The target is a glyoxalase/bleomycin resistance/dioxygenase family protein from a Verrucomicrobiota bacterium.

Target sequence: MKLEHIAFDVPEPEKLIAWWCENLGFRRSAPGSAFLLDDSGTAGVEIYRTGETPAAPDYRRMNAMTLHVAFVSADVKADAERLVAAGGTLEKLTLEDPAFHMAIVRDPWGIAIQLCKRAKSIFL

Starting antibody Fv, with heavy (HC) and light (LC) chains each numbered sequentially: VH: QVQLQESGPGLVKPSETLSLTCTVSGGSGINSLNLSGWIRQPPGKGLEWIGSISDSGKTYYNPSLKSRVTISVDTSKNQFSLKMNSMTAADTAVYYCARHTIVVTEIGGETIVTKSFYWGQGTLVTVSS VL: QSALTQPPSVSGAPGQRVAISCTGSSADSEDRLYVHWYQQLPRTAPKLLIYGNDERPSGVPDRFSGSQSGTSASLVITGLQPEDEADYFCQSLDLLQVSRVFGTGTKVTVL

A model of the two together, with the target as the first chain:
């Protein structure tokens, strides 16, 4: 089994997609697609607004450890600065451990984004 | 406590380049983020954001000014600077440096995020022959 | 580029409530204003009053409050005092351009 995508119901899908592509390095899988692909082209995220009841979750009020999306970062402080300058909200920044630098930045819609720099990658 | 002070000429001739420096005193710990920048206010008028710079050196500019503005940081001197080319009488204003600081601290197993905005006192720059 | 519109002036007697609106351009892409509010006393630098629509920094009296609804943000001053006579500016972030825009400014007069 391969993970194809994780989906988020959001209030402003086109704005969030633009922000995630600009700031997190995603690209649409095809023009107008709700599917975003990461740098590797193998991990997907789907972004939509269902219009169903109940409405989209209030991600900002959820604990970040309950739900977050984590990214590899070569420089956690610099990436956190960039996301905050672009409208992100910093919730956690841990730079003291040389084995693991981490930040949690919420996007403008409240989705928790984790930045990770690990001495030992979880891949391989 | 963080304090900011602008320095530079109060008078600039038309077509010349404005050069201002902001000196930052006081500091933040390892778990802090800073976004520093410049805002101007023509006498009796509103505020205009000129641009910002991060500690890592990434710059952000007001699109209407971008073609003639350069912002830089010198971390060894705790300074950041503004250069604005091709000054005209319309650029006469009070120029403020400012800094947004976010500090993350751990107290008793609780994470506390403190957001602060610091402003310099402002420096009047007059563009006149 | 979104413009931020504020009323040019508002006034109130001491003890009254005043509200200052900050309105972005009417487009669906601007439904969520995320604004800071600044107070500028005569001949002084601006001072942060409200951060992120509704967060009050330490040292700011609780008679100042902020809110956001739709394409508009609001600063409310309750129990108006003579020292509140100042200019008030909102500032928002354009998320896609990563640019900051100040509102047109509101002069508060205490009668």
């Amino acid at each position: 089994m391969k993970l194809e995508h994780i989906a988020f119901d959001v209030p402003e899908p086109e704005k969030l997609i633009a922000w995630w592509c600009e700031n997190l390095g995603f690209r649409r899988s095809a023009p107008g697609s709700a599917f975003l692909l990461d740098d590797s082209g193998t991990a997907g995220v789907e972004i939509y607004r269902t219009g169903e009841t109940p409405a989209a979750p209030d991600y900002r009020r959820m604990n970040a450890m309950t739900l977050h999306v984590a990214f590899v970062s070569a420089d956690v402080k610099a990436d956190a600065e960039r996301l905050v300058a672009a409208g992100g909200t910093l919730e956690k920044l841990t730079l003291e451990d040389p084995a693991f630098h981490m930040a949690i930045v919420r996007d403008p819609w409240g989705i928790a984004i984790q930045l990770c720099k690990r001495a030992k990658s979880i891949f391989l | 406590q963080v304090q900011l002070q602008e320095s530079g000429p109060g008078l600039v001739k038309p077509s010349e380049t404005l050069s201002l420096t902001c000196t930052v005193s006081g500091g933040s710990g390892i778990n802090s983020l800073n976004l520093s920048g410049w805002i101007r206010q023509p006498p009796g008028k509103g505020l205009e954001w000129i641009g910002s710079i991060s500690d890592s050196g990434k710059t952000y500019y007001n699109p209407s000014l971008k073609s003639r503005v350069t912002i830089s940081v010198d971390t060894s001197k705790n300074q950041f600077s503004l250069k604005m080319n091709s000054m005209t009488a319309a650029d006469t204003a009070v120029y403020y440096c400012a800094r947004h600081t976010i500090v993350v601290t751990e107290i008793g197993g609780e994470t506390i995020v403190t957001k602060s905005f610091y402003w310099g006192q402002g420096t009047l720059v007059t563009v006149s022959s | 580029q979104s413009a931020l519109t504020q009323p040019p002036s508002v006034s109130g007697a001491p003890g009254q409530r005043v509200a200052i609106s900050c309105t972005g351009s009417s487009a669906d892409s601007e439904d969520r204003l995320y604004v800071h509010w600044y107070q500028q006393l005569p001949r002084t630098a601006p001072k942060l009053l409200i951060y992120g629509n509704d967060e009050r920094p330490s040292g700011v009296p609780d008679r100042f409050s902020g809110s956001q609804s739709g394409t508009s943000a609001s600063l409310v001053i309750t129990g108006l005092q003579p020292e509140d006579e100042a200019d008030y500016f909102c500032q928002s972030l354009d998320l896609l351009q990563v640019s900051r825009v100040f509102g047109t400014g509101t002069k508060v007069t205490v009668l």

All structures and binding effects described here are computational predictions, not laboratory measurements.

## Mutant 1

In which direction does binding move when HC Ser32Gly and HC Ile102Leu are made in the starting design, the first template?

Downward: predicted binding deteriorates, and the template stays. In CDR-H3, Leu102 keeps the contact with target Leu90 and adds Val84, while HC position 32 only grazes the target before and after. Nearby, HC Ile30 loses target Leu95. Glycine may loosen CDR-H1, but the two effects cannot be separated.

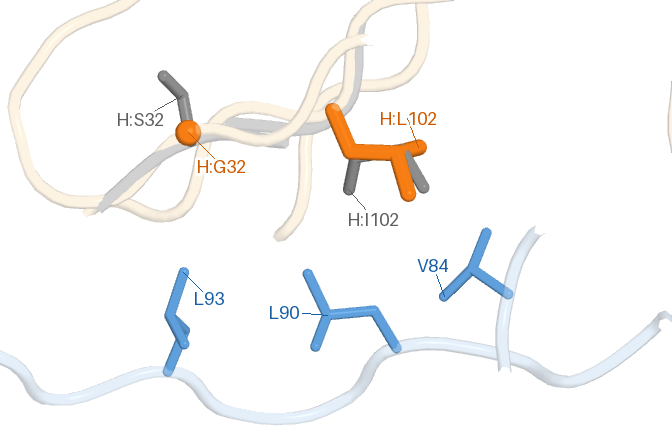
HC Ile102Leu and Ser32Gly near target Val84, Leu90 and Leu93, with old side chains gray, new ones orange and target residues blue. Dashes in these pictures mark polar contacts in a single prediction; the description keeps to bonds found in a majority of the models.

## Mutant 2

Is HC Ser54Pro with LC Arg100Phe an upgrade or a downgrade for binding?

A large predicted downgrade. In the template, HC Ser54 rests against target Glu81, and LC Arg100 hydrogen-bonds to the backbone of target Ala85. The mutant cannot be placed reliably, so its contacts are unknown, but phenylalanine cannot donate that bond and proline may distort CDR-H2.

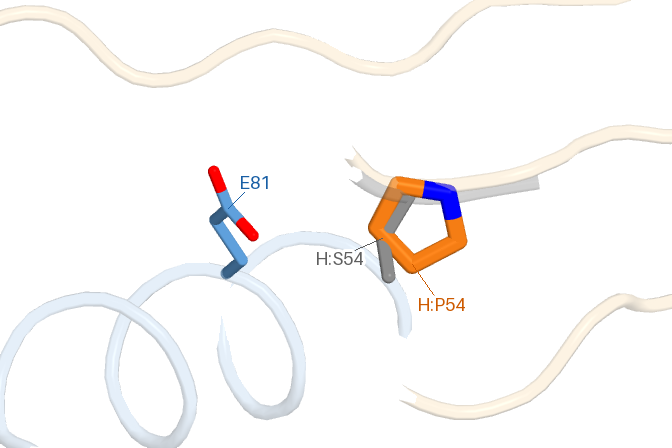
HC Ser54Pro beside target Glu81.

## Mutant 3

Is the interaction likely to be reinforced by HC Ile30Val?

No, it is predicted to stay much as it is, so the template keeps isoleucine. The shorter CDR-H1 side chain holds target Leu95 but gives up Glu96, a contact that apparently matters little.

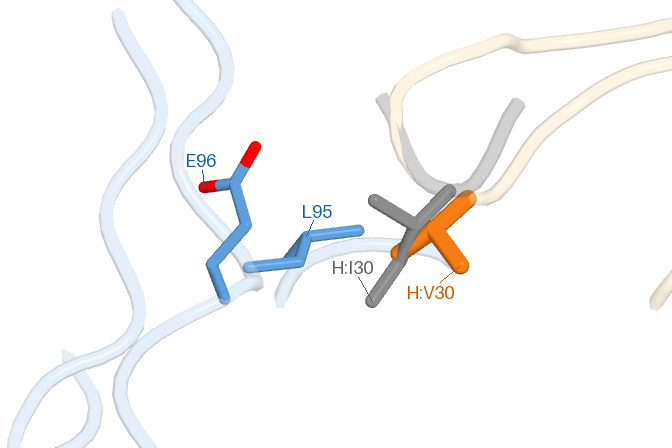
HC Ile30Val with target Leu95 and Glu96.

## Mutant 4

Is binding lower or higher after HC Lys115Arg?

Higher in the prediction, and this mutant becomes the template. The CDR-H3 lysine only brushes target Thr89, whereas arginine hydrogen-bonds to the backbone of target Leu90. Its longer reach and multiple donors probably suit this strand.

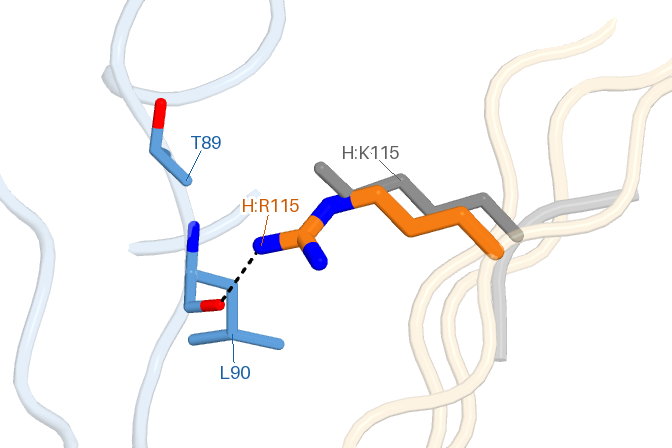
HC Lys115Arg with target Thr89 and Leu90.

## Mutant 5

Does the antibody bind better with HC Asp55Tyr?

No, it is predicted to bind far worse. Asp55 in CDR-H2 lies near target Glu81, so removing a like charge might seem helpful, yet no dependable binding arrangement emerges. The ring may be too bulky here, although there are no mutant contacts to confirm this.

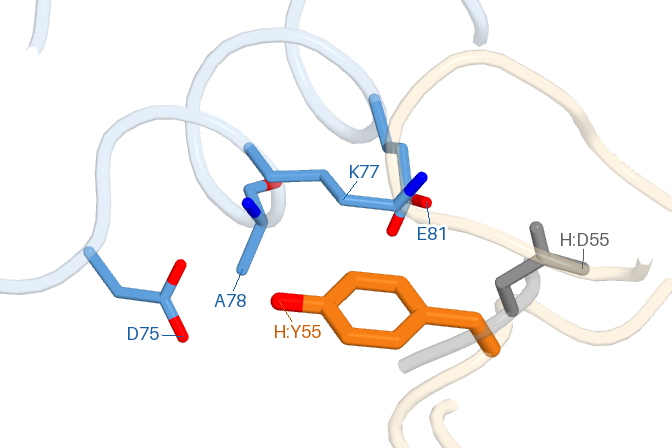
HC Asp55Tyr laid onto the template's pose, near target Asp75, Lys77, Ala78 and Glu81.

## Mutant 6

What consequence does HC Val104Tyr have for binding?

Essentially none is predicted, and valine stays. This CDR-H3 position keeps target Lys92 and Leu93 and trades Leu90 for Glu91, while HC Ser56 loses its hydrogen bonds to target Glu81. The ring's packing may offset that loss.

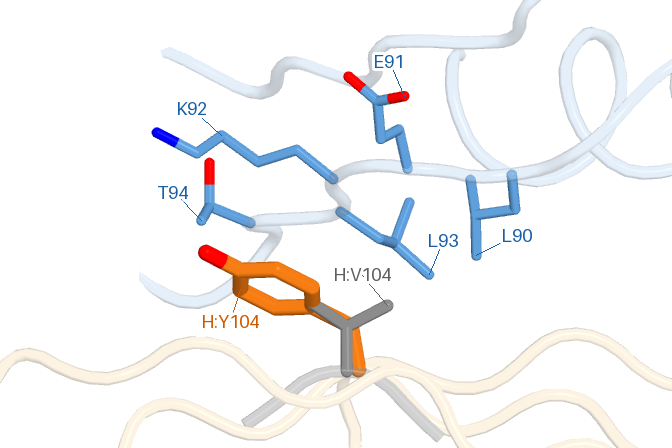
HC Val104Tyr along target Leu90 to Thr94.

## Mutant 7

Which way, if any, does LC Val98Phe shift binding?

Downward: modelled binding deteriorates. The CDR-L3 valine sits against target Ala85 and Ala86. Phenylalanine keeps Ala86 but leaves Ala85 for target Glu22 and Asn23, polar neighbours that probably suit a hydrophobic ring poorly.

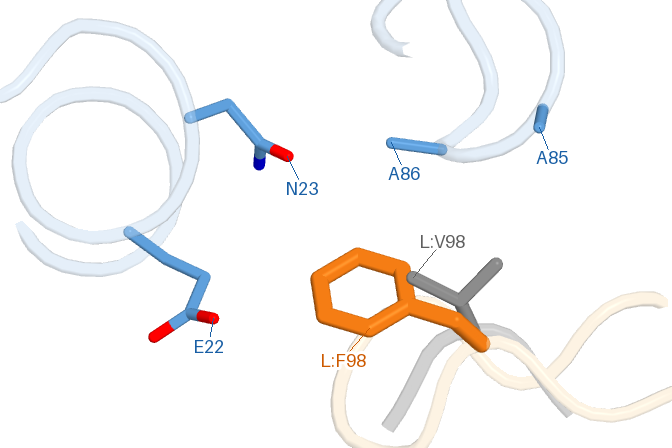
LC Val98Phe with target Glu22, Asn23, Ala85 and Ala86.

## Mutant 8

For binding, is HC Leu35Lys an upgrade or a downgrade?

A steep downgrade, as computed. The CDR-H1 leucine touches target Ala85, whereas lysine finds no lasting partner. HC Arg115 also loses its bond to target Leu90, and LC Leu95 loses target Pro108 and Trp109. A charge at this nonpolar spot seems to unsettle the wider interface.

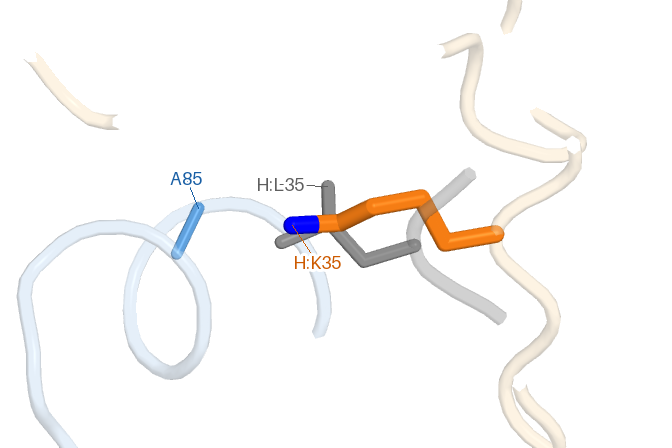
HC Leu35Lys near target Ala85.

## Mutant 9

Are HC Ser54Arg and HC Asp55Tyr together likely to reinforce the interaction?

No, they are predicted to undermine it severely. Both original residues lie near target Glu81, and with the larger pair the antibody's placement becomes uncertain. Crowding is plausible, but Asp55Tyr alone already does great damage, so arginine's share is unknown.

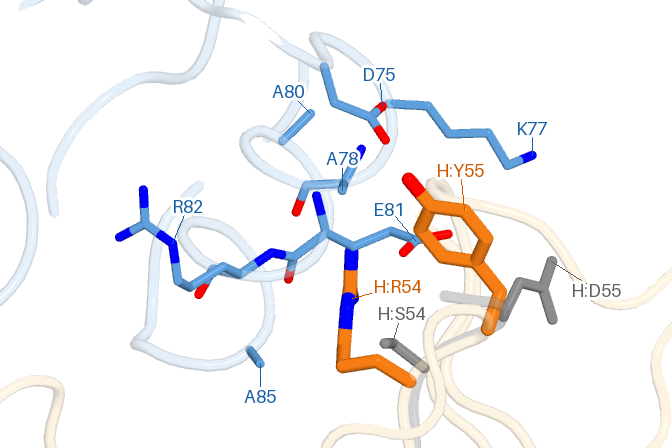
HC Ser54Arg and Asp55Tyr laid onto the template's pose, near target Lys77, Ala78, Glu81 and Arg82.

## Mutant 10

Is binding lower or higher after HC Ser54Ala plus LC Leu93Phe?

Far lower, by prediction. In CDR-L3, Phe93 adds target Ala85 and Gly87 to the existing Ala86 contact, and LC Glu30 gains a salt bridge to target Arg49. HC Ala54 still touches target Glu81, but HC Ser56 loses its side-chain bond to Glu81 and its contact with target Ala78. Those losses may outweigh the gains, though neither mutation is tested alone.

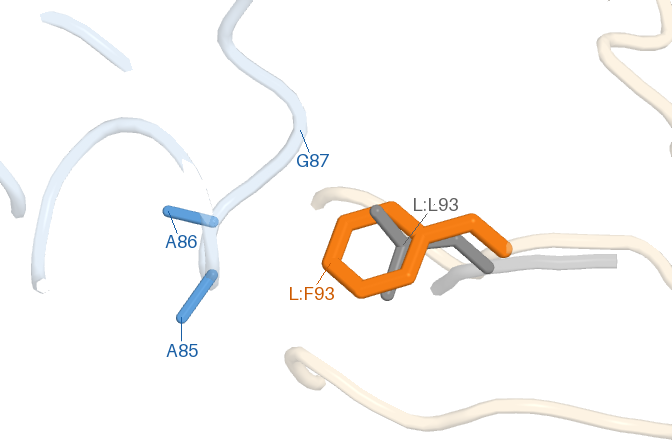
LC Leu93Phe with target Ala85, Ala86 and Gly87.

## Mutant 11

Does the antibody bind better with HC Tyr60Trp?

Yes, predicted binding is better, and the mutation joins the template. The larger CDR-H2 ring retains target Ala85 and reaches Arg82, while HC Leu35 gains target Val84. Tryptophan's broad face probably makes a good surface for the long arginine side chain.

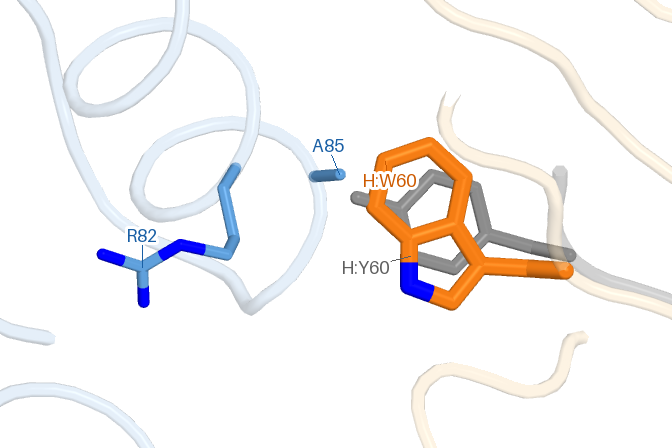
HC Tyr60Trp with target Arg82 and Ala85.

## Mutant 12

What do HC Leu33Ile and LC Leu95Ile together do to binding?

Computed binding becomes stronger, and both enter the template. In CDR-H1, Ile33 keeps target Glu81 and Leu90, drops Lys77, Ala80 and Leu93, and gains Val84. In CDR-L3, Ile95 adds target Lys15, Trp19 and Ala86 to Pro108 and Trp109. HC Leu35 also reaches target Glu81, and LC Arg32 forms a salt bridge with target Glu12. Branching nearer the backbone may fit these surfaces better, but the credit belongs to the pair.

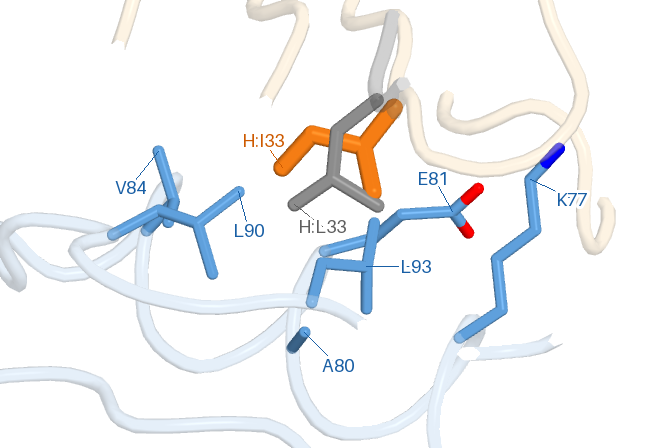
HC Leu33Ile among target Lys77, Ala80, Glu81, Val84, Leu90 and Leu93.

## Mutant 13

In which direction does HC Ser56Tyr move binding?

Downward: binding is expected to deteriorate. Tyrosine still touches target Ala78 but loses the backbone and side-chain hydrogen bonds that this CDR-H2 serine makes to target Glu81. New backbone bonds from HC Asn34 and Asp55 to Glu81 apparently fail to compensate, and the LC Arg32 salt bridge also disappears.

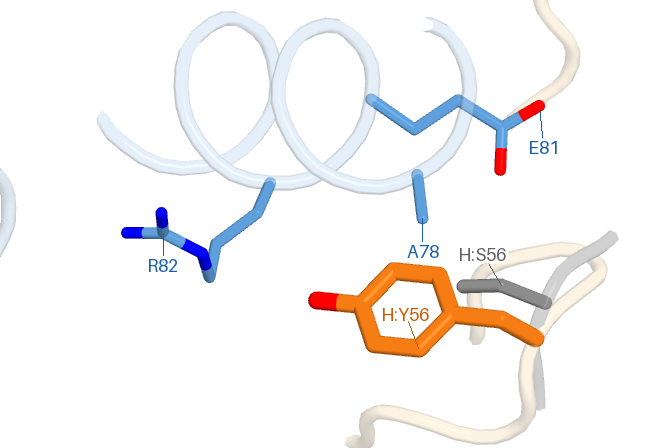
HC Ser56Tyr with target Ala78, Glu81 and Arg82.

## Mutant 14

Does HC Ser56Ile upgrade or downgrade binding?

It brings a large predicted downgrade. Again the target Ala78 contact survives while this position's bonds to Glu81 and the LC Arg32 salt bridge vanish. HC Asp55 gains a salt bridge to target Lys77, but HC Ser54 loses Glu81. Isoleucine's branch may disturb the loop more than tyrosine does.

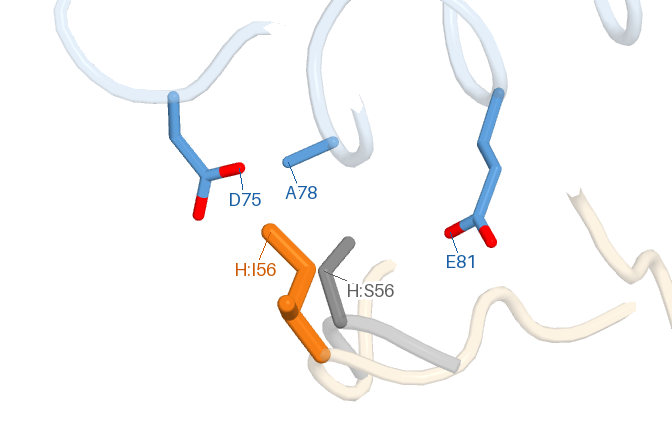
HC Ser56Ile with target Asp75, Ala78 and Glu81.

## Mutant 15

Is HC Ser32Gly with LC Leu93Phe likely to reinforce the interaction?

No, the modelled interaction is undermined. HC Gly32 loses the backbone hydrogen bond that serine makes to target Lys77 in this template. LC Phe93 presses more closely on target Ala86 and Gly87, but contacts with target Glu12, Lys15 and Leu95 are lost elsewhere. Either mutation could be responsible.

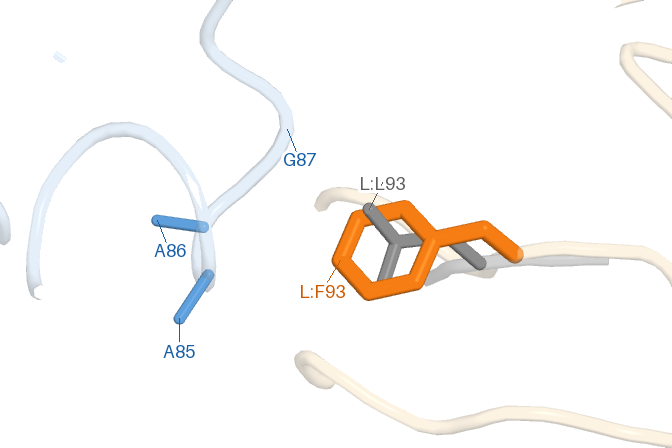
LC Leu93Phe beside target Ala85, Ala86 and Gly87.

## Mutant 16

Is binding lower or higher after LC Arg32Leu?

Neither: predicted binding is essentially the same, and arginine stays. In CDR-L1, leucine gives up packing on target Pro11 and Glu12 along with the Glu12 salt bridge, while LC Tyr34 gains target Pro108. The bridge therefore seems dispensable.

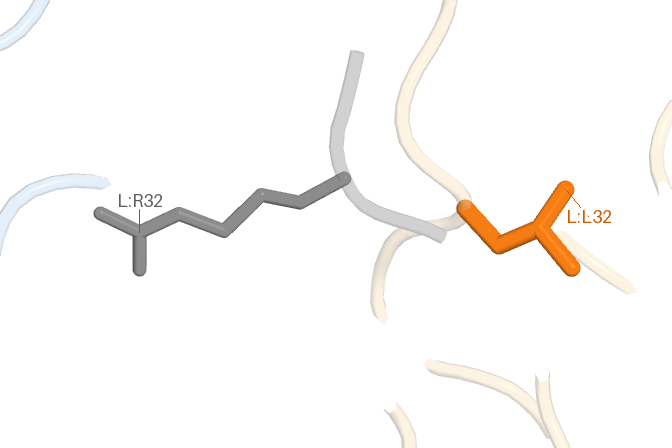
LC Arg32Leu, with the template laid onto the mutant's pose and no target residue close enough to draw.

## Mutant 17

What consequence do HC Val113Trp and HC Arg115Gln have for binding?

Predicted binding becomes weaker, so the template stands. In CDR-H3, Trp113 meets only target Glu91, as valine does, while Gln115 loses the bond to the target Leu90 backbone. The LC Arg32 salt bridge goes too. The earlier gain from Lys115Arg points to position 115, though tryptophan may contribute.

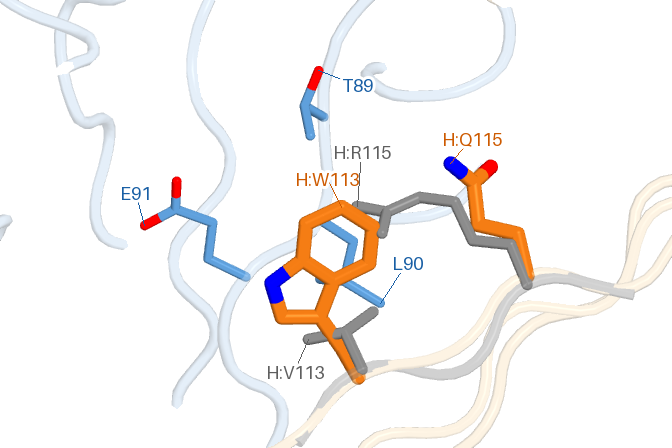
HC Val113Trp and Arg115Gln with target Thr89, Leu90 and Glu91.

## What the target wants

The best design is mutant 12, which carries HC Leu33Ile, Tyr60Trp and Lys115Arg with LC Leu95Ile. It is predicted to bind far better than the start, through a confidently modelled interface.

Its sequence: VH: QVQLQESGPGLVKPSETLSLTCTVSGGSGINSINLSGWIRQPPGKGLEWIGSISDSGKTWYNPSLKSRVTISVDTSKNQFSLKMNSMTAADTAVYYCARHTIVVTEIGGETIVTRSFYWGQGTLVTVSS VL: QSALTQPPSVSGAPGQRVAISCTGSSADSEDRLYVHWYQQLPRTAPKLLIYGNDERPSGVPDRFSGSQSGTSASLVITGLQPEDEADYFCQSLDILQVSRVFGTGTKVTVL

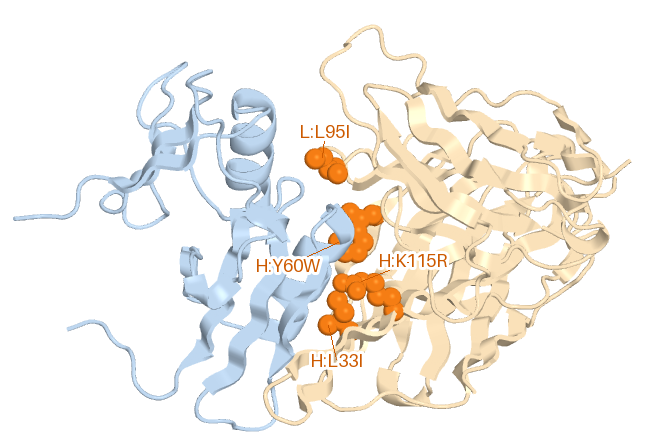
The final complex, with the target pale blue, the antibody pale orange and the mutated side chains as orange spheres.

On the target helix bearing Glu81, the predictions favor small hydrogen-bonding serines at HC 54 and 56, with Asp55 retained between them. Around these they favor nonpolar packing: HC Ile33 and Leu35 on target Val84, HC Trp60 on target Arg82 and Ala85, and compact LC Val98 on target Ala85 and Ala86. LC Ile95 extends this cover to target Trp19, Pro108 and Trp109.

Along the target stretch from Leu90 to Glu96, the favored design places hydrophobic residues at HC 30, 102, 104 and 113, with some latitude at 30 and 104. It also donates hydrogen bonds to the target backbone, from HC Arg115 to Leu90, from HC Asn31 to Leu93 and Leu95, and, on the helix, from LC Arg100 to Ala85.

The predictions disfavor bulky replacements at HC 55 and 56, lysine at HC 35 and phenylalanine at LC 98. Changes at HC 54, glycine at HC 32 and phenylalanine at LC 93 also fare poorly, though they are seen only alongside other mutations.